Scientist: The surface this nanobody covers takes in a beta strand, a neighbouring helix and the C-terminal stretch of an acylphosphatase from Paracoccaceae.

The target sequence is: MAAIIHERFVLSGDVGAPEFPAWIARHAARLGLQARMGPRSAGRLELTVGGPPDLVDAMELGCSLGPIGVWVETVDRESIGPEGARNVP

The starting binder is: DVQLVESGGGLVQPGGSLRLSCAYSGSTSSISDVDWYRQAPGKERELVAGIFRWIGIPADSTNYADSVKGRFTISRDSAKNTVYLQMNSLKPEDTAVYYCNARDWLKLDGGNYWGQGTQVTVSS

Here is the predicted structure of the unmutated complex.
């Protein structure tokens, strides 16, 4: 198995749907990833993802597609260390 | 909404120990991050330690300010809705009002909750 990495995702678009955080949690669980919600507004959602690189890539693809009622225009990724996984205000 | 109550502060000699508690109540089911901050007179409030919960594969992670690593330990008792800060080897520079902060990252525009603070004084 590949090493575990942590990345911050910034999702932009129509991402404020109240169902989206729960969908993200279920998707991360299905992929066997650690995930953690960061700041969320109608147009922007931060998410930290931890796991094998290929599964982190799969998480990005899943987030780009999202559930019905969510429109993700972009996903920006940033590599971080484990300490950076904490949400900053 | 969520209410936070800090307790456990007091006066202690250098080298001593204290344990702070942050009890949270109310609509707490989506509280994932709990942090301790401190603010000394004339200084900006600074992060001391945090505990945050991963979803997916459940786990808690912690982080600490460099000035307290190895001396302070943050922990969570989920059954009691309480987060603790064990402070060992206290120094005069640890003197401050300590505040508990909790965030609900699942709410739109995030919940941000603060307690009233508890005074810690380290003095000979």
């Amino acid at each position: 198995m590949a090493a575990i990495i942590h990345e911050r995702f910034v999702l932009s678009g129509d991402v404020g749907a109240p169902e989206f955080p729960a969908w993200i949690a279920r998707h991360a669980a299905r992929l066997g990833l650690q995930a953690r919600m960061g700041p969320r507004s109608a147009g922007r959602l931060e998410l930290t993802v931890g796991g094998p690189p290929d599964l982190v890539d799969a998480m990005e693809l899943g987030c780009s597609l999202g559930p019905i009622g969510v429109w993700v225009e972009t996903v920006d990724r940033e590599s971080i260390g484990p300490e950076g996984a904490r949400n900053v205000p | 909404d969520v209410q936070l109550v800090e307790s456990g502060g007091g006066l202690v000699q250098p080298g001593g120990s204290l344990r702070l508690s942050c009890a949270y109540s109310g609509s707490t089911s989506s509280i994932s991050d709990v942090d301790w901050y401190r603010q000394a007179p004339g200084k900006e409030r600074e992060l001391v330690a945090g505990i945050f919960r991963w979803i997916g594969i459940p786990a808690d992670s912690t982080n600490y300010a460099d000035s307290v690593k190895g001396r302070f330990t943050i922990s969570r008792d989920s059954a009691k809705n309480t987060v603790y800060l064990q402070m060992n080897s206290l120094k005069p520079e640890d003197t401050a009002v300590y505040y508990c902060n909790a965030r609900d990252w699942l709410k739109l525009d995030g919940g941000n909750y603060w307690g009233q603070g508890t005074q810690v004084t380290v003095s000979s």

How do they meet?

Colleague: The binder's CDR2 and CDR3 loops lie along the target strand from Q34 to S41, with CDR1 and the framework adding salt bridges. Numbering is sequential along each chain and follows no antibody scheme. Each mutation's effect is inferred from a predicted interface, so structures and outcomes alike are computed, not measured.

Scientist: In the binder's framework, D35 forms a salt bridge with target R86. What does D35F do?

Colleague: It is predicted to impair binding, so the starting sequence remains the working design. The mutant cannot be placed reliably on the target. A likely cause is that phenylalanine offers the arginine no negative charge.

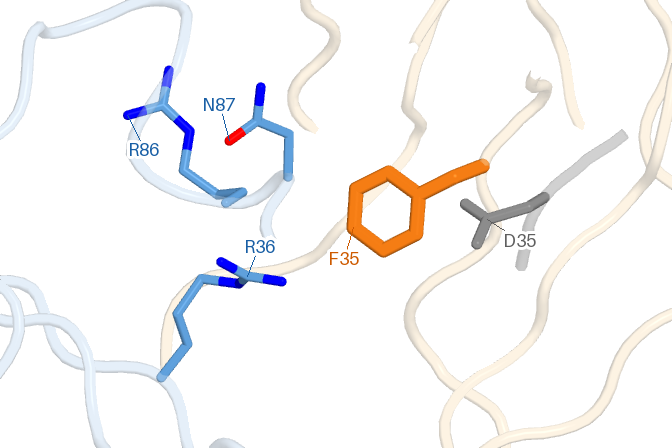
Binder mutation D35F, with the old side chain gray, the new one orange, and target R36, R86 and N87 blue. Each close-up shows one of several predicted models, with close polar atoms joined by dashes; the discussion ignores those that don't recur across predictions.

Scientist: F52 in CDR2 rests against target R36, A85 and R86. What about F52V?

Colleague: That is predicted to stabilize the complex, and the mutant becomes the working design. Valine keeps only the R36 contact, but binder W54 trades target A85 for V88 and P89, and binder I55 reaches target M37. The smaller side chain may let its neighbours settle more closely.

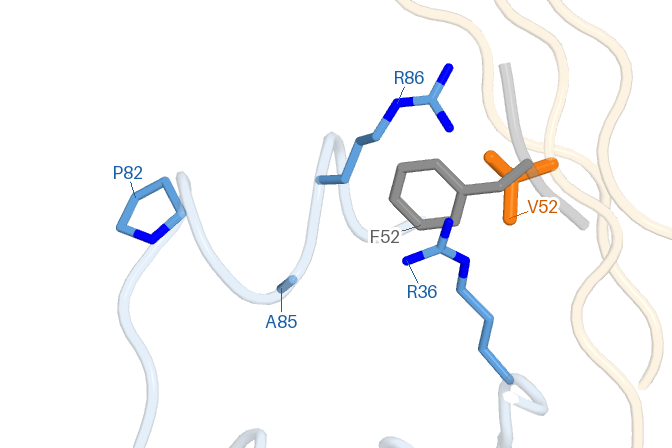
Binder mutation F52V beside target R36, A85 and R86.

Scientist: L106 in CDR3 touches target P21, and its backbone hydrogen-bonds to R40. How does L106Y fare?

Colleague: It is predicted to be harmless but no real help, so leucine stays. Tyrosine keeps both interactions and adds target M37, while binder R103 is no longer close to the like-charged target R36. Those apparent gains do not explain the unchanged result.

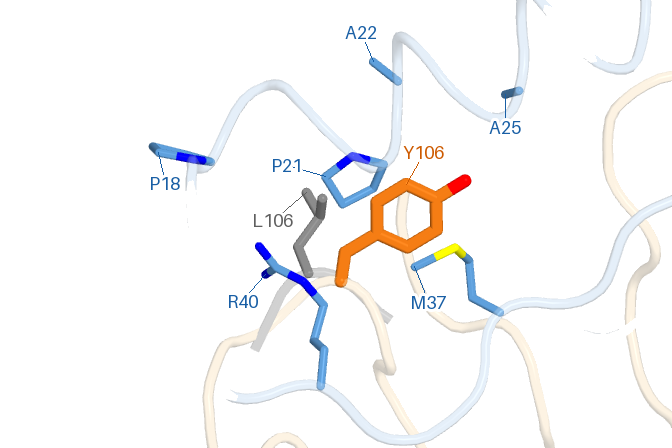
Binder mutation L106Y with target P18, P21, M37 and R40.

Scientist: D33 in CDR1 makes a salt bridge with target R36. What happens with D33R?

Colleague: The mutation is predicted to destabilize the complex severely and is dropped. No dependable arrangement emerges, plausibly because an attraction gives way to two positive charges side by side.

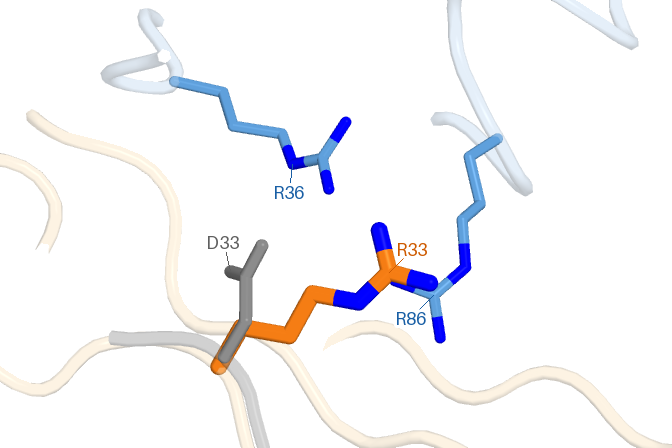
Binder mutation D33R, overlaid on the earlier pose, with target R36 and R86.

Scientist: And D33Y, which gives that same partner of target R36 a neutral ring?

Colleague: This is predicted to be very harmful too, and aspartate stays. The placement is again uncertain. Since tyrosine is uncharged, repulsion cannot explain both results; the missing salt bridge is the likelier common cause.

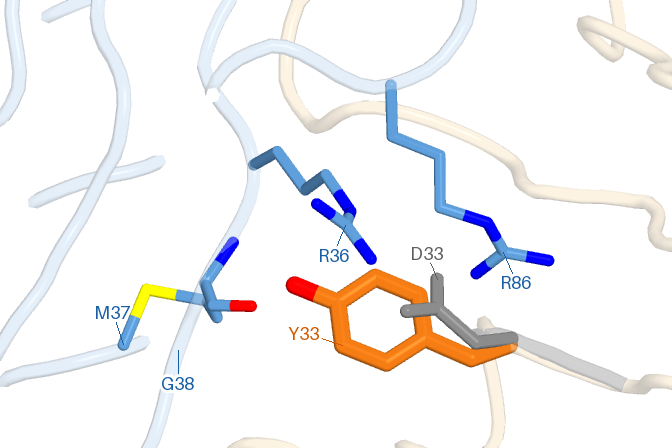
Binder mutation D33Y, overlaid on the earlier pose, with target R36, M37, G38 and R86.

Scientist: I55 in CDR2 contacts target A25, A35 and M37, with a backbone-to-backbone hydrogen bond to A35. What does I55Y do?

Colleague: It is predicted to improve binding and joins the working design. Tyrosine keeps the hydrogen bond and the A25 and M37 contacts, though not the packing against A35. Its broad ring may better cover this nonpolar patch between helix and strand, but the contacts alone do not show why.

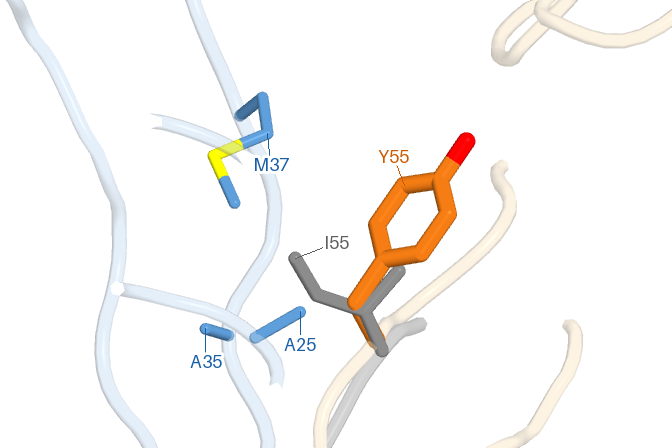
Binder mutation I55Y with target A25, A35 and M37.

Scientist: K107 in CDR3 only grazes target R40. What about K107T?

Colleague: The change is predicted to be helpful and is carried forward. Threonine also just brushes R40, so the contacts give no explanation. Perhaps removing a positive charge near the arginine helps, or a shorter side chain suits the loop.

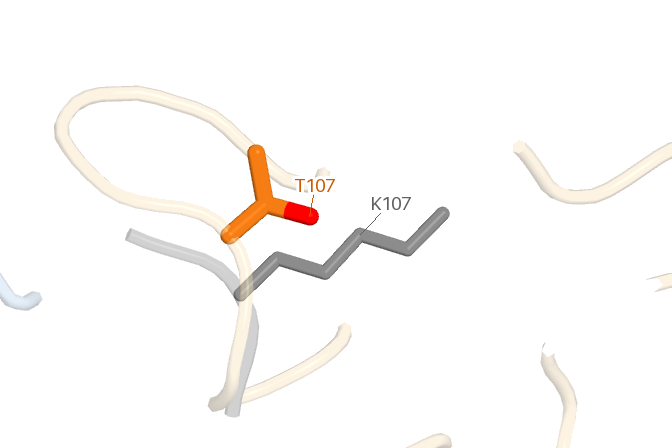
Binder mutation K107T, with no target residue near enough to draw.

Scientist: I57 in CDR2 lies against target G32 and L33, and shares a backbone hydrogen bond with L33. How does I57N compare?

Colleague: It is predicted to impair binding greatly, so isoleucine remains. Asparagine loses those interactions and merely skims target Q34. Elsewhere, binder Y55 gains target A35, and binder W105 shifts from target P21 to G38 and P39. Nonpolar packing probably holds this part of CDR2 where the backbones can pair.

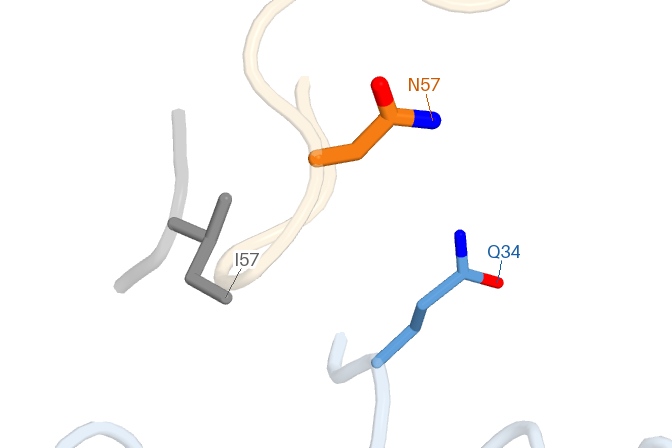
Binder mutation I57N near target Q34, with the old binder overlaid on the new pose.

Scientist: Binder T107 has just that light touch on target R40. What does T107W bring?

Colleague: It is predicted to destabilize the complex strongly, and threonine is kept. The mutant has no trustworthy placement. With threonine ahead of both lysine and tryptophan, this position may favor a compact side chain.

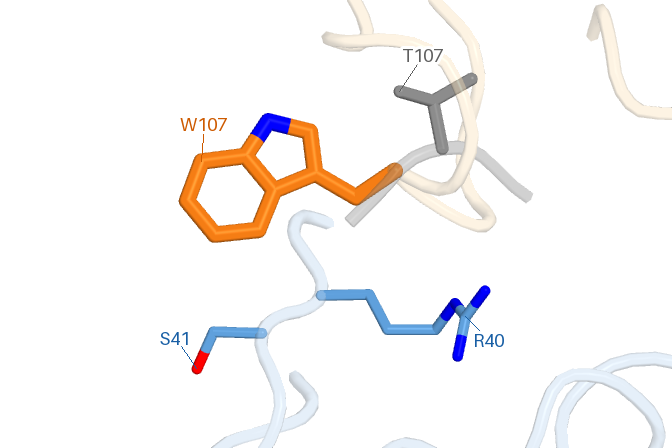
Binder mutation T107W, overlaid on the earlier pose, with target R40 and S41.

Scientist: G56 in CDR2 makes glancing contact with target A25, A28, A29 and L33. What about G56H?

Colleague: Histidine is predicted to be very harmful and is not adopted. No clear binding geometry results. There may be no room for a ring beside the target helix, or the loop may need a backbone shape that glycine adopts more easily.

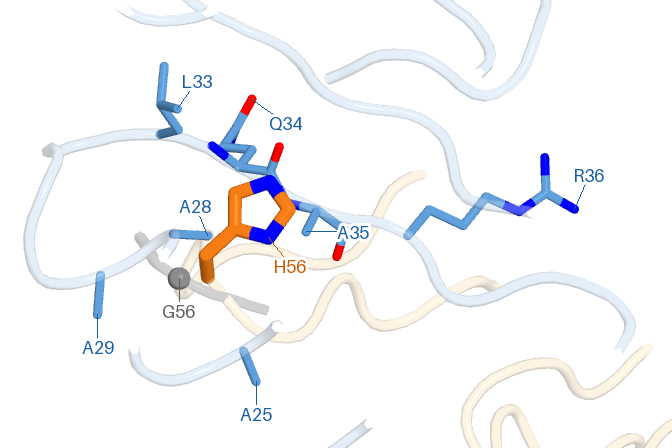
Binder mutation G56H, overlaid on the earlier pose, with target A25, A28, A29 and L33.

Scientist: R103 in CDR3 lightly brushes target G38 and P39. What follows from R103G?

Colleague: It is predicted to impair binding severely, so arginine stays. The mutant's position on the target is unresolved, and such faint contacts do not explain the loss. Arginine may support the shape of CDR3, which glycine would loosen.

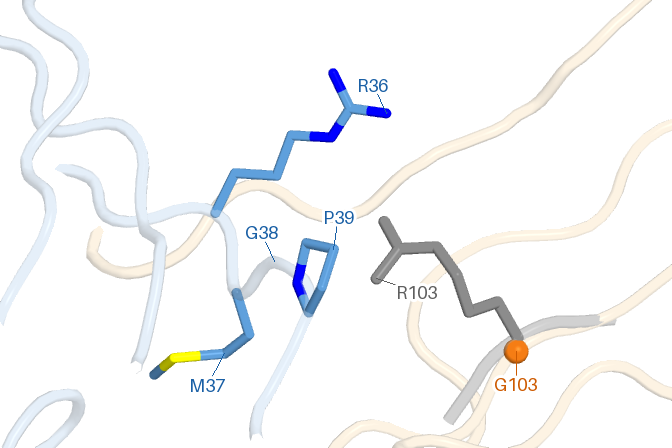
Binder mutation R103G, overlaid on the earlier pose, with target R36, M37, G38 and P39.

Scientist: W105 in CDR3 sits against target P21 and M37, and its backbone hydrogen-bonds to R40. How does W105F do?

Colleague: The swap is predicted to destabilize the complex, and the working design keeps tryptophan. Phenylalanine touches target M37, G38 and P39 but lacks the P21 contact and the hydrogen bond, while binder L106 picks up M37. The larger ring seems better able to span helix and strand.

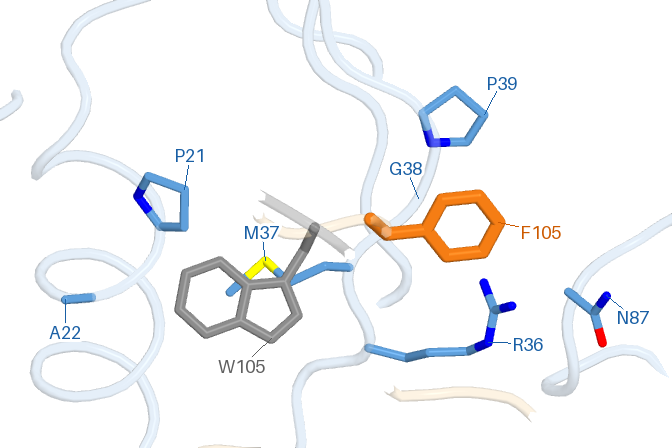
Binder mutation W105F with target P21, M37, G38 and P39.

Scientist: Binder Y55 touches target A25 and M37 and pairs with the backbone of A35. What if Y55I restores the original residue?

Colleague: That is predicted to be very harmful, so tyrosine remains. Isoleucine keeps all those interactions and regains packing against A35, leaving the loss unexplained by contacts. Both comparisons favor tyrosine, although the gap is larger now that binder T107 is present.

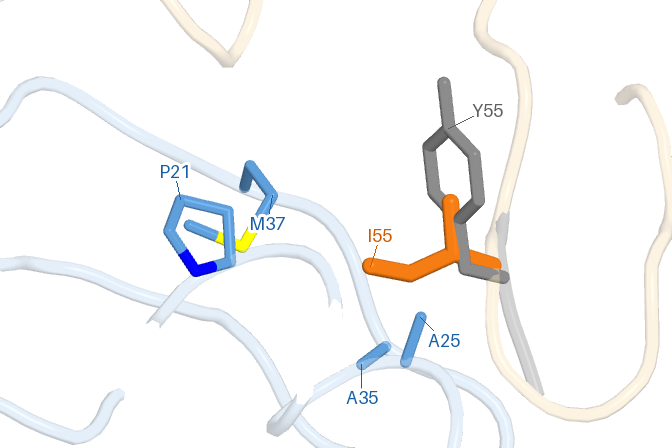
Binder mutation Y55I with target P21, A25, A35 and M37.

Scientist: Binder L106 now leans on target P18, still with its backbone bond to R40. What about L106R?

Colleague: It is predicted to destabilize the complex greatly and is set aside. The binder sits differently, and the arginine finds no consistent partner. Since tyrosine is tolerated in an earlier working design, the trouble may be less size than a positive charge near nonpolar residues and target R40.

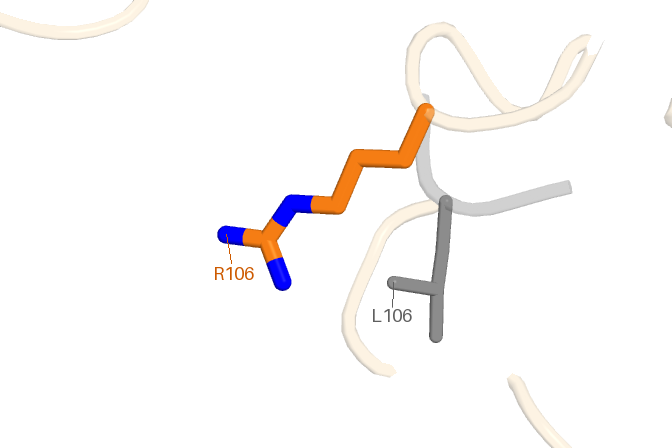
Binder mutation L106R, with the old binder overlaid on the new pose and no target residue near enough to draw.

Scientist: D109 in CDR3 shares a backbone hydrogen bond with target R40 and touches S41. What does D109G do?

Colleague: Glycine is predicted to impair binding sharply, so aspartate is retained. Only a faint touch on R40 survives. Binder W105 moves from target P21 to G38 and P39, and binder L106 gains target M37. Although the lost bond is between backbones, the side chain may help to position it.

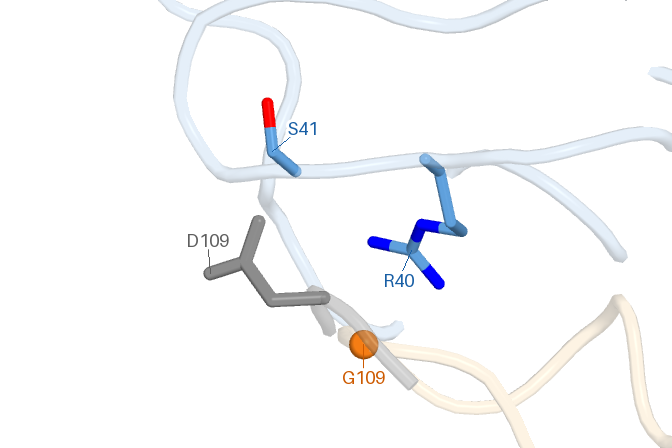
Binder mutation D109G with target R40 and S41.

Scientist: Back at binder D33 and its salt bridge to target R36, how does D33S fare?

Colleague: It is predicted to be highly damaging to binding and is not kept. The mutant has no reliable placement. Small, polar serine fares badly just as arginine and tyrosine do, which points to a need for the negative charge.

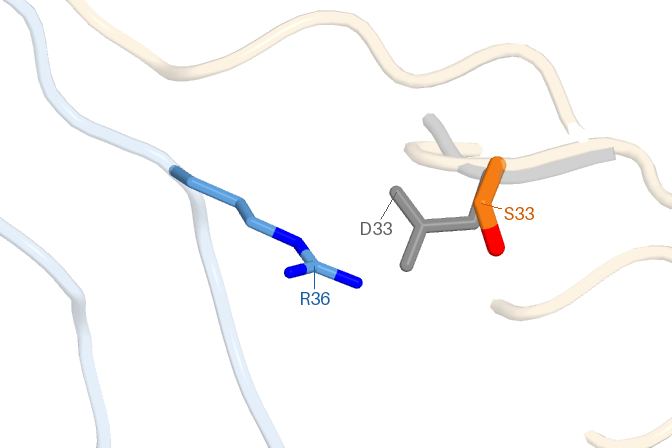
Binder mutation D33S, overlaid on the earlier pose, with target R36.

Scientist: And D109A, where the binder meets target S41 and the backbone of R40?

Colleague: Alanine is predicted to destabilize the complex severely, so aspartate stays. The new residue holds no lasting target contact, and binder Y55 loses target M37. Glycine's flexibility cannot account for both mutants, so aspartate's own side chain probably matters, perhaps through its charge near R40.

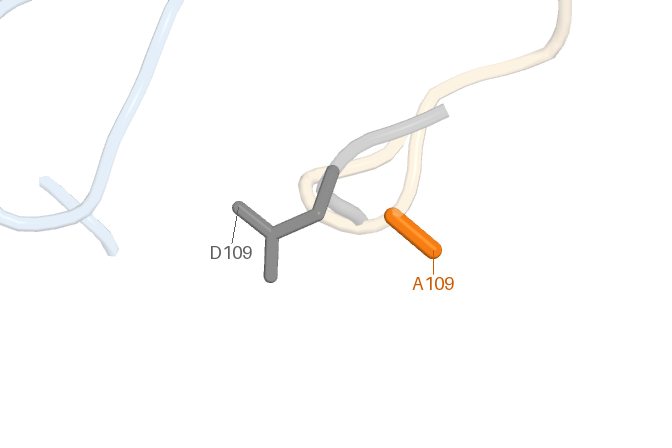
Binder mutation D109A, with the old binder overlaid on the new pose and no target residue near enough to draw.

Scientist: Which design comes out best overall?

Colleague: The one carrying F52V, I55Y and K107T. Together they are predicted to improve binding greatly over the start, though confidence in the modelled interface is only moderate.

Its sequence is: DVQLVESGGGLVQPGGSLRLSCAYSGSTSSISDVDWYRQAPGKERELVAGIVRWYGIPADSTNYADSVKGRFTISRDSAKNTVYLQMNSLKPEDTAVYYCNARDWLTLDGGNYWGQGTQVTVSS

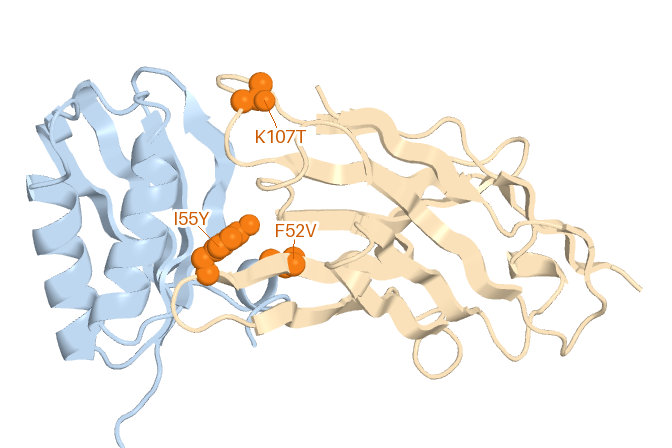
The whole final complex, with the target pale blue, the binder pale orange and the side chains that differ from the start as orange spheres.

Scientist: So what does this target want from a binder?

Colleague: The predictions favor a binder that pairs with the target's backbone at L33, A35 and R40, through binder I57, Y55 and D109 respectively, and that meets target R36 with the negative charge of binder D33.

Around those bonds, they favor nonpolar and aromatic side chains: binder I57 against target G32 and L33, Y55 over A25 and M37, W105 across P21 and M37, and leucine or tyrosine at binder position 106. Binder W54 and L108 also pack against the target, and framework S61 and N63 hydrogen-bond to target N87, but no mutant tests them. Compact residues are preferred at binder positions 52 and 107, namely valine and threonine.

In the binder, the predictions argue against replacing D33 or D109, putting polar asparagine at 57 or a positive charge at 106, shrinking the side chains at 55 or 105, and adding bulk at 107. They also favor D35 over phenylalanine, though its starting salt bridge is absent from the final interface. Finally, they favor keeping G56 and R103, which hardly contact the target but may give the loops the shape they need.